The target was an EscE/YscE/SsaE family type III secretion system needle protein co-chaperone from Gammaproteobacteria.

Target sequence: MARTERSFTSEIPDMTDVNDEPWFSTQQQLIDDERGVERDALLQKLADSARSVKRQMDAGVTPGEFARLDKLRLGLEAATDVVASVWRRHHPA

Starting nanobody, numbered sequentially along its chain: QVQLVETGGGLVQPGGSLRLSCTASGFTVELYEMTWYRQAPGKQRELVAVIKALFGSTNYTDSVRGRFTISRDNTKNMVYLQMNSLKPEDTAVYYCNVPDLGSWGQGTQVTVSS

Backbone model:
Amino acid sequence: MARTERSFTSEIPDMTDVNDEPWFSTQQQLIDDERGVERDALLQKLADSARSVKRQMDAGVTPGEFARLDKLRLGLEAATDVVASVWRRHHPA
Amino acid sequence: QVQLVETGGGLVQPGGSLRLSCTASGFTVELYEMTWYRQAPGKQRELVAVIKALFGSTNYTDSVRGRFTISRDNTKNMVYLQMNSLKPEDTAVYYCNVPDLGSWGQGTQVTVSS
Repeated sequence: MARTERSFTSEIPDMTDVNDEPWFSTQQQLIDDERGVERDALLQKLADSARSVKRQMDAGVTPGEFARLDKLRLGLEAATDVVASVWRRHHPA
Repeated sequence: QVQLVETGGGLVQPGGSLRLSCTASGFTVELYEMTWYRQAPGKQRELVAVIKALFGSTNYTDSVRGRFTISRDNTKNMVYLQMNSLKPEDTAVYYCNVPDLGSWGQGTQVTVSS
């Protein structure tokens, strides 16, 4: 029975770390975005989602659905802060 | 390219009302948190009101809560500060600001005096 060195890769996950997460790709877009065009495009997508959430909340929903929508609202607000902050960090005035 | 222009200041008697306007260009106000600050003579600039990006949640410093209302008009790309029940202590230059872009307007003077 032959042994191989690849049998212990589960204990060294950082050697196989692949940075292909959607967040990493978005961060690189913001780094390369000198004029703020991608920044505002991403923020506009978040705004479109926010309008949909707001329409659902305004239509009258169960307390459980309201709680879910409220968490999504908070998530969308946090995402706008992250997009703006990442962009400004890499494009100082 | 980012510019903010405040208008609507003036002289008003105690108990009166004013509405300040902030015209924004070079960015879309809906996408950013917008703030109003004020600076009275000899004092530091202080936060007055905030409107959050997207959903437009608002918050206020305690001294103006219940008297002032921040709002925005996304179709005109404008932010407002409705000031009711004005007091002499509200006398200041009022500034519109977009913190995440580091931009300020030139300010508009509000004077509350008998």

All structures and effects were computed by comparing predicted complexes, and none was measured.

Round 1 made the edit D100N in CDR3, where the aspartate lay against target A84 and near target D81. The modelled interface improved, and the edit was kept. The asparagine retained the A84 contact, so the gain probably came from relieving repulsion between two negative charges.

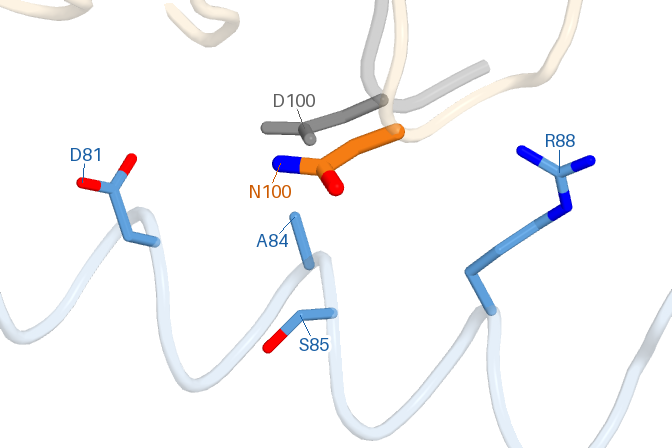
D100N beside target D81, A84, S85 and R88, with the old side chain gray, the new one orange and target residues blue. The close-ups each come from a single predicted structure, whose polar contacts are dashed; a bond that most other predictions lack is treated as absent in the text.

Round 2 tried K52G in CDR2, whose lysine formed a salt bridge with target D81. Predicted affinity decreased relative to the running best. Glycine made no stable contact, suggesting that the charge pair had been useful.

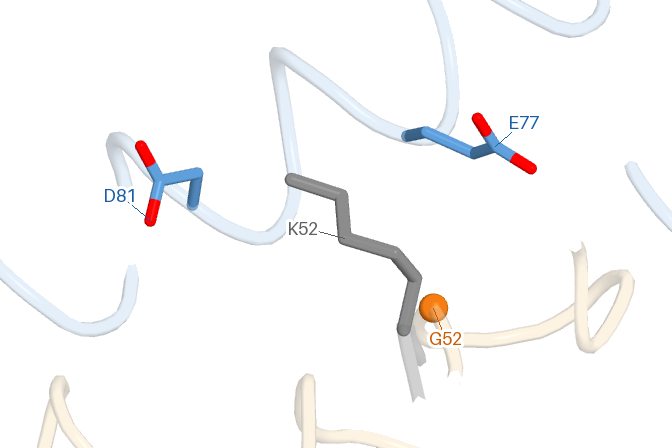
K52G with target E77 and D81.

In round 3, E33K replaced a CDR1 glutamate that also sat near target D81. This was predicted to be advantageous and joined the running best. The new lysine only grazed D81, while binder K52 gained a salt bridge with target E77. Removing another repulsion likely helped, as may the new bridge.

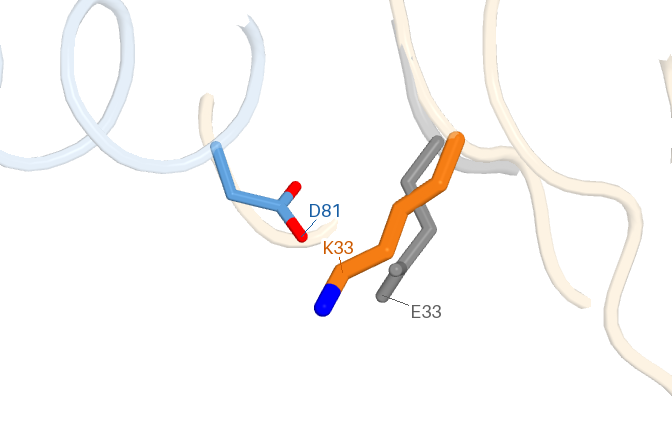
E33K with target D81.

Round 4 combined L54H in CDR2 with L101Y in CDR3. Binder L54 had nestled among target L46, A47, A50, L76 and T80, whereas L101 just brushed target R39 and R88. The modelled interface deteriorated sharply. The nanobody could no longer be placed reliably, so no contacts were available to explain the result.

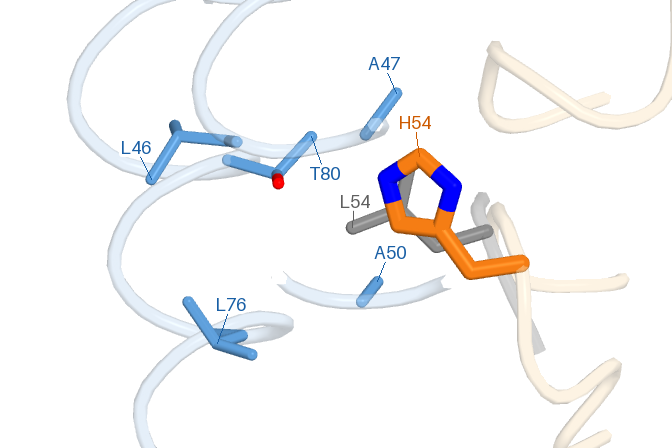
L54H with target L46, A47, A50, L76 and T80.

Round 5 paired S57A in CDR2 with L101F. Both old residues made only marginal contact, the serine with target R73 and E77, the leucine with target R39 and R88. Predicted affinity decreased greatly. The alanine found no partner, and the phenylalanine rested on R39 with a backbone hydrogen bond to R88. Hydrogen bonds from binder P99 to target R88 and binder N100 to target D81 disappeared, perhaps because the ring displaced CDR3.

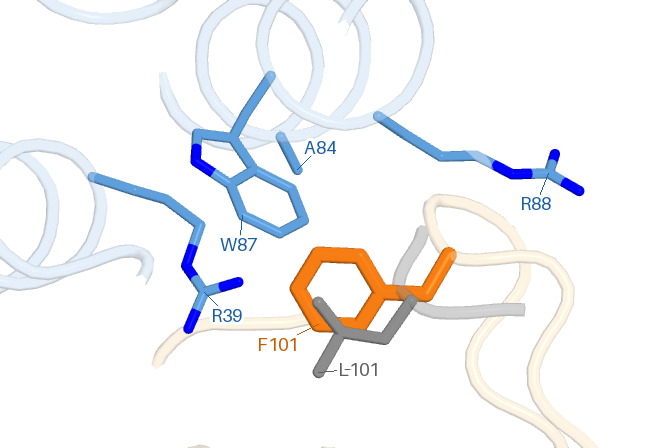
L101F with target R39, A84, W87 and R88.

Round 6 introduced Y32I in CDR1. The tyrosine had hydrogen-bonded to target R39 and D40 while lying against R39, L43 and A84. The edit was predicted to be damaging. Isoleucine, shorter and without a hydroxyl, held none of these contacts, and new ones from binder L101 to target W87 and R88 apparently could not compensate.

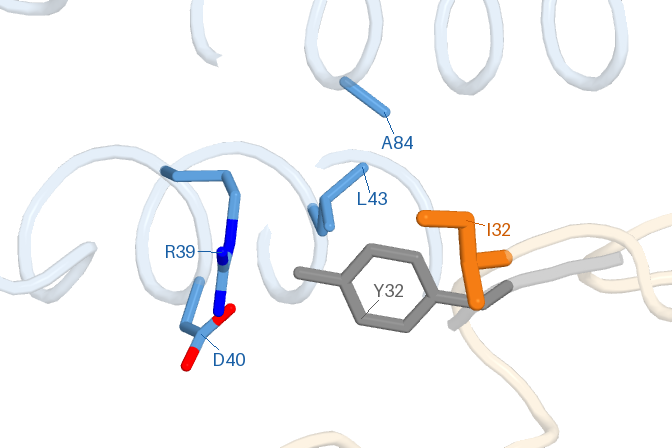
Y32I with target R39, D40, L43 and A84.

Round 7 changed the same tyrosine with Y32L and added P99R in CDR3, where the proline's backbone bonded to target R88. The modelled interface deteriorated markedly. The arginine preserved that bond, but the leucine reached only target L43. Losing the tyrosine's hydrogen bonds plausibly contributed, although the two edits were not separated.

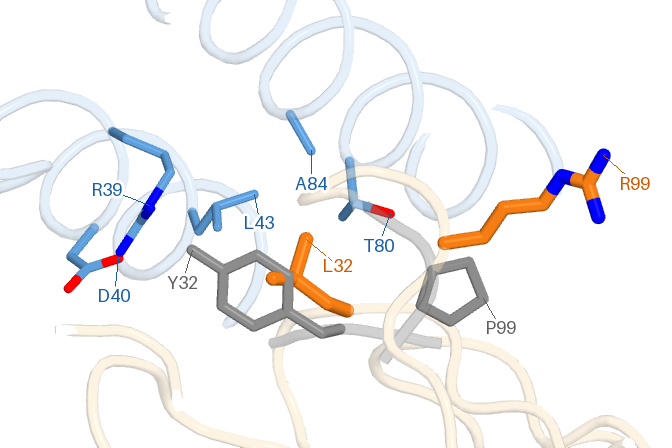
Y32L and P99R with target R39, D40, L43, T80 and A84.

Round 8 tested L101F alone, replacing the leucine that skimmed target R39 and R88. A large decrease in predicted affinity followed. The ring again met R39, but binder K52 lost its bridge to target E77 and binder N100 its bond to target D81. This edit therefore did harm without S57A, probably by shifting polar contacts elsewhere.

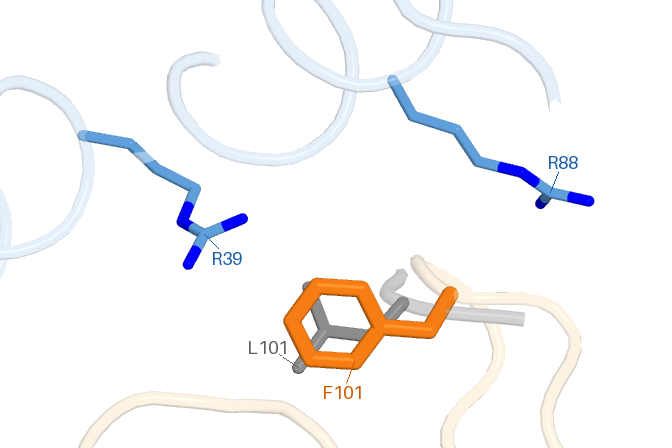
L101F with target R39 and R88.

Round 9 brought together T28K in CDR1 and S57G. The threonine had no lasting contact, and the serine lightly touched target R73 and E77. Predicted affinity increased, and both edits entered the running best. The new lysine hydrogen-bonded to target Q44, the glycine made no stable contact, and binder K52 now lay near the like charge of target R73. The added bond or greater backbone freedom could explain the gain, but neither edit was tested alone.

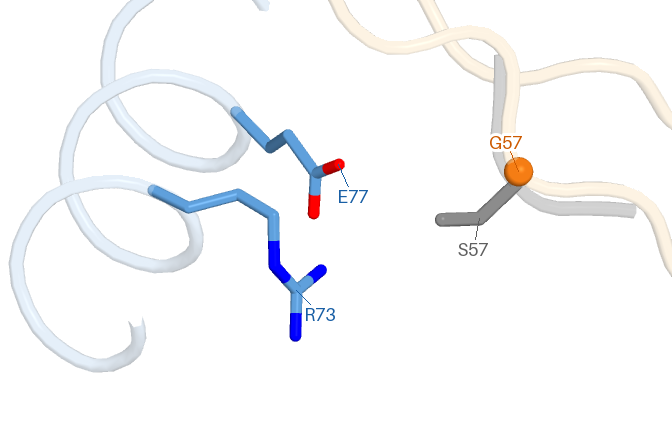
S57G with target R73 and E77.

In round 10, L54A shortened the leucine seated among target L46, A47, A50, L76 and T80. This was predicted to be severely damaging. Alanine scarcely reached A50, and neighbouring binder A53 lost its contact with target T80. The leucine's bulk seemed necessary to fill this largely hydrophobic patch between helices.

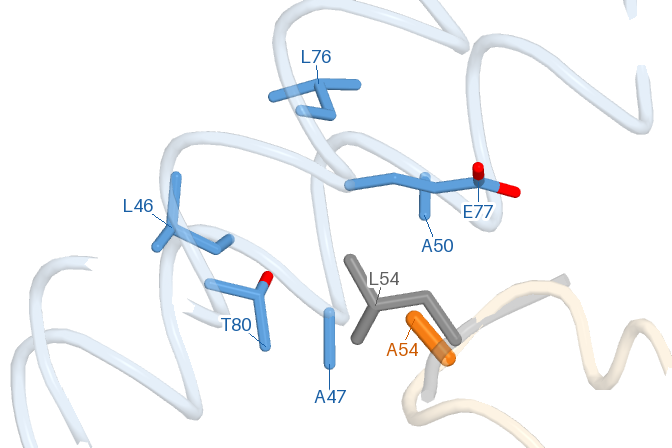
L54A with target L46, A47, A50, L76, E77 and T80.

Round 11 joined F55T in CDR2 to G102N in CDR3. The phenylalanine had covered target A50, V53, K54, R73, L76 and E77, while the glycine grazed target R88. The modelled interface deteriorated substantially. Threonine engaged only E77, adding a hydrogen bond, and asparagine brushed target A93. Loss of the ring's broad packing was the likelier cause, though it was not isolated.

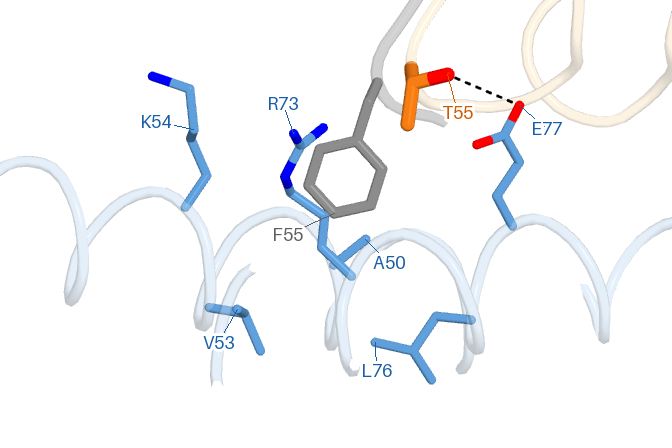
F55T with target A50, V53, K54, R73, L76 and E77.

Round 12 tried E30R in CDR1 with K52R. The glutamate had faint contact with target A47, and the lysine bridged to target E77 near R73. Predicted affinity decreased. Binder R30 bonded to target Q44 as binder K28 let go of it, and binder R52 touched E77 without a salt bridge. One bond had seemingly just been traded while a charge pair was lost.

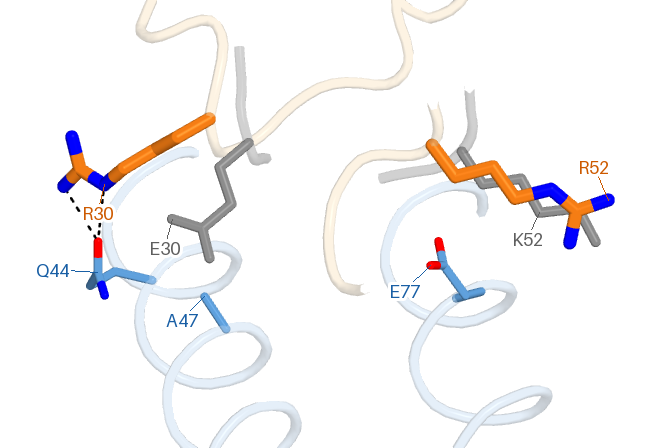
K52R and E30R with target Q44, A47 and E77.

Round 13 applied L54R to the leucine in the hydrophobic patch and G102E to the glycine beside target R88. The pair was predicted to be highly damaging. The arginine formed a salt bridge with target E77 and the glutamate another with R88, but the nanobody shifted and position 54 left target L46, L76 and T80. The bridges apparently could not repay the lost packing.

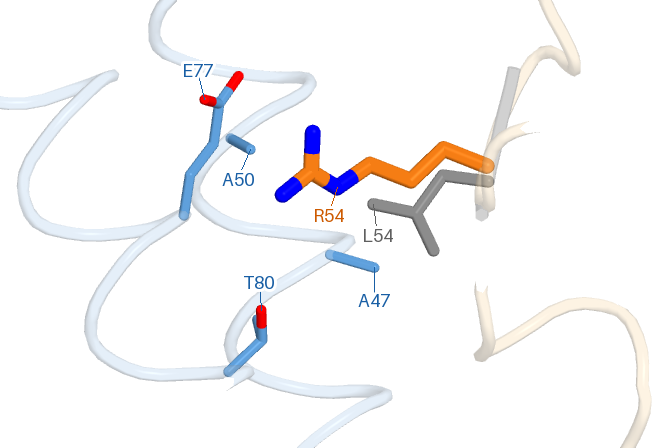
L54R with target A47, A50, E77 and T80, the old binder overlaid on the new pose.

Round 14 combined K33I, at the lysine grazing target D81, with F55W, at the ring spanning the target surface around V53 and L76. Predicted affinity decreased steeply. Isoleucine still grazed D81 and tryptophan kept most of the ring's contacts, but binder K52 lost its bridge to target E77 and binder A53 left target T80. The larger ring may have pushed CDR2 aside, or the lost positive charge may have mattered.

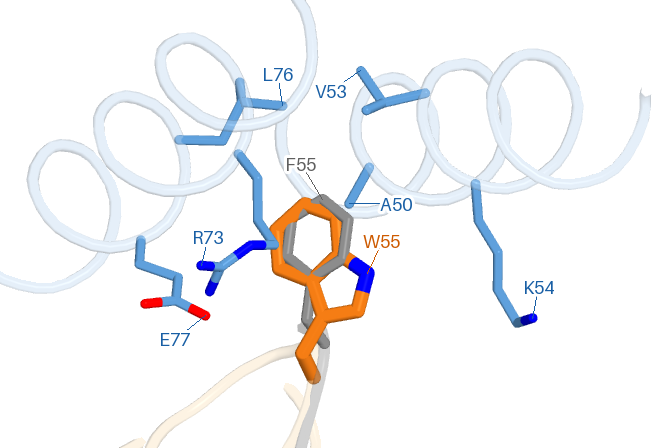
F55W with target A50, V53, K54, R73, L76 and E77.

In round 15, A53N altered the CDR2 alanine resting on target T80. The modelled interface deteriorated severely. Asparagine hardly met T80, and the links from binder K28 to target Q44 and binder K52 to target E77 vanished. A larger, polar side chain probably did not fit here.

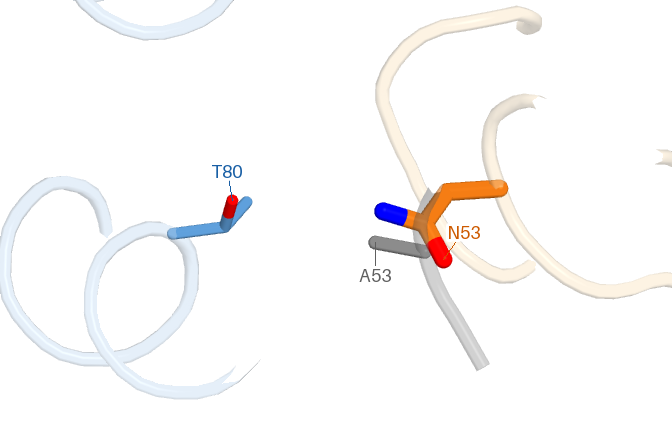
A53N with target T80.

Round 16 made Y32D, at the tyrosine bonded to target R39 and D40, and G102W, at the glycine near target R88. Together they were predicted to be very damaging. Aspartate formed a salt bridge with R39 but gave up the tyrosine's other contacts. Tryptophan lay against target R88, P92 and A93 and bonded to the backbone of H91. As with earlier replacements, the missing tyrosine may have outweighed the gains.

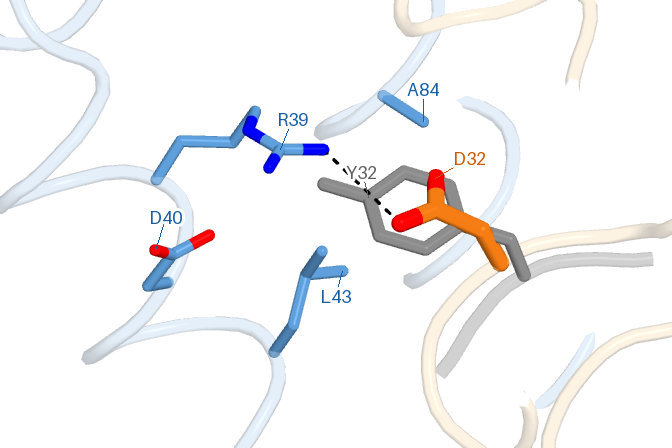
Y32D with target R39, D40, L43 and A84.

Round 17 tested L54R alone, again replacing the leucine in the hydrophobic patch. Predicted affinity decreased sharply. The arginine left the patch and sat near the like charge of target R51, while CDR1 contacts rearranged. The simplest inference from all the variants at position 54 was that it needed both bulk and nonpolar character.

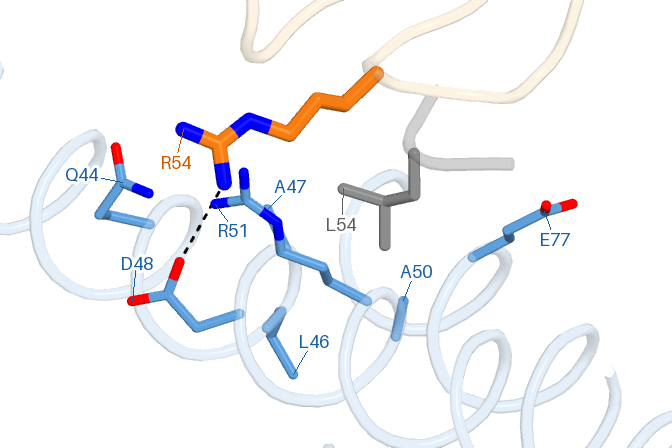
L54R with target Q44, L46, A47, D48, A50, R51 and E77.

The best design overall came from round 9 and carried T28K, E33K, S57G and D100N. Its interface was modelled with confidence and was greatly improved over the start.

Final sequence: QVQLVETGGGLVQPGGSLRLSCTASGFKVELYKMTWYRQAPGKQRELVAVIKALFGGTNYTDSVRGRFTISRDNTKNMVYLQMNSLKPEDTAVYYCNVPNLGSWGQGTQVTVSS

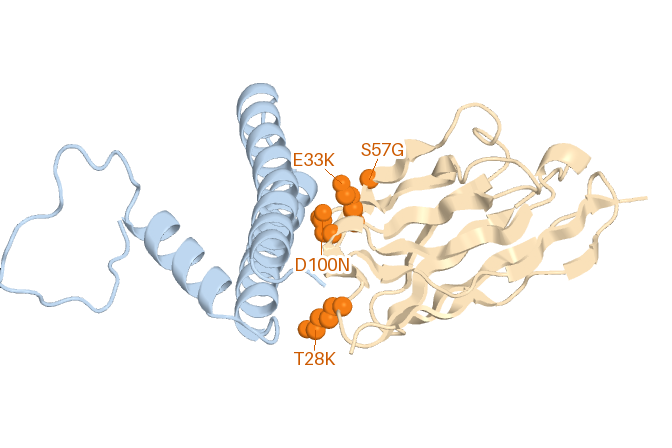
The final complex, with the target pale blue, the binder pale orange and side chains that differ from the start as orange spheres.

The predictions favored a nonpolar CDR2 core against the target's helices: a small A53 on target T80, L54 filling the patch around target L46 and L76, and F55 spreading across target A50, V53 and R73. In CDR1 they favored Y32, which combined ring packing with hydrogen bonds to target R39 and D40.

Around that core, the preferred design linked binder K52 to target E77, binder K28 to target Q44 and the binder P99 backbone to target R88. Neutral N100 and positive K33 on the binder were favored over acidic residues near target D81. The predictions argued against shrinking or charging position 54, replacing Y32, putting asparagine at 53 or placing an aromatic ring at 101. New contacts at the rim did not rescue designs that disturbed the core.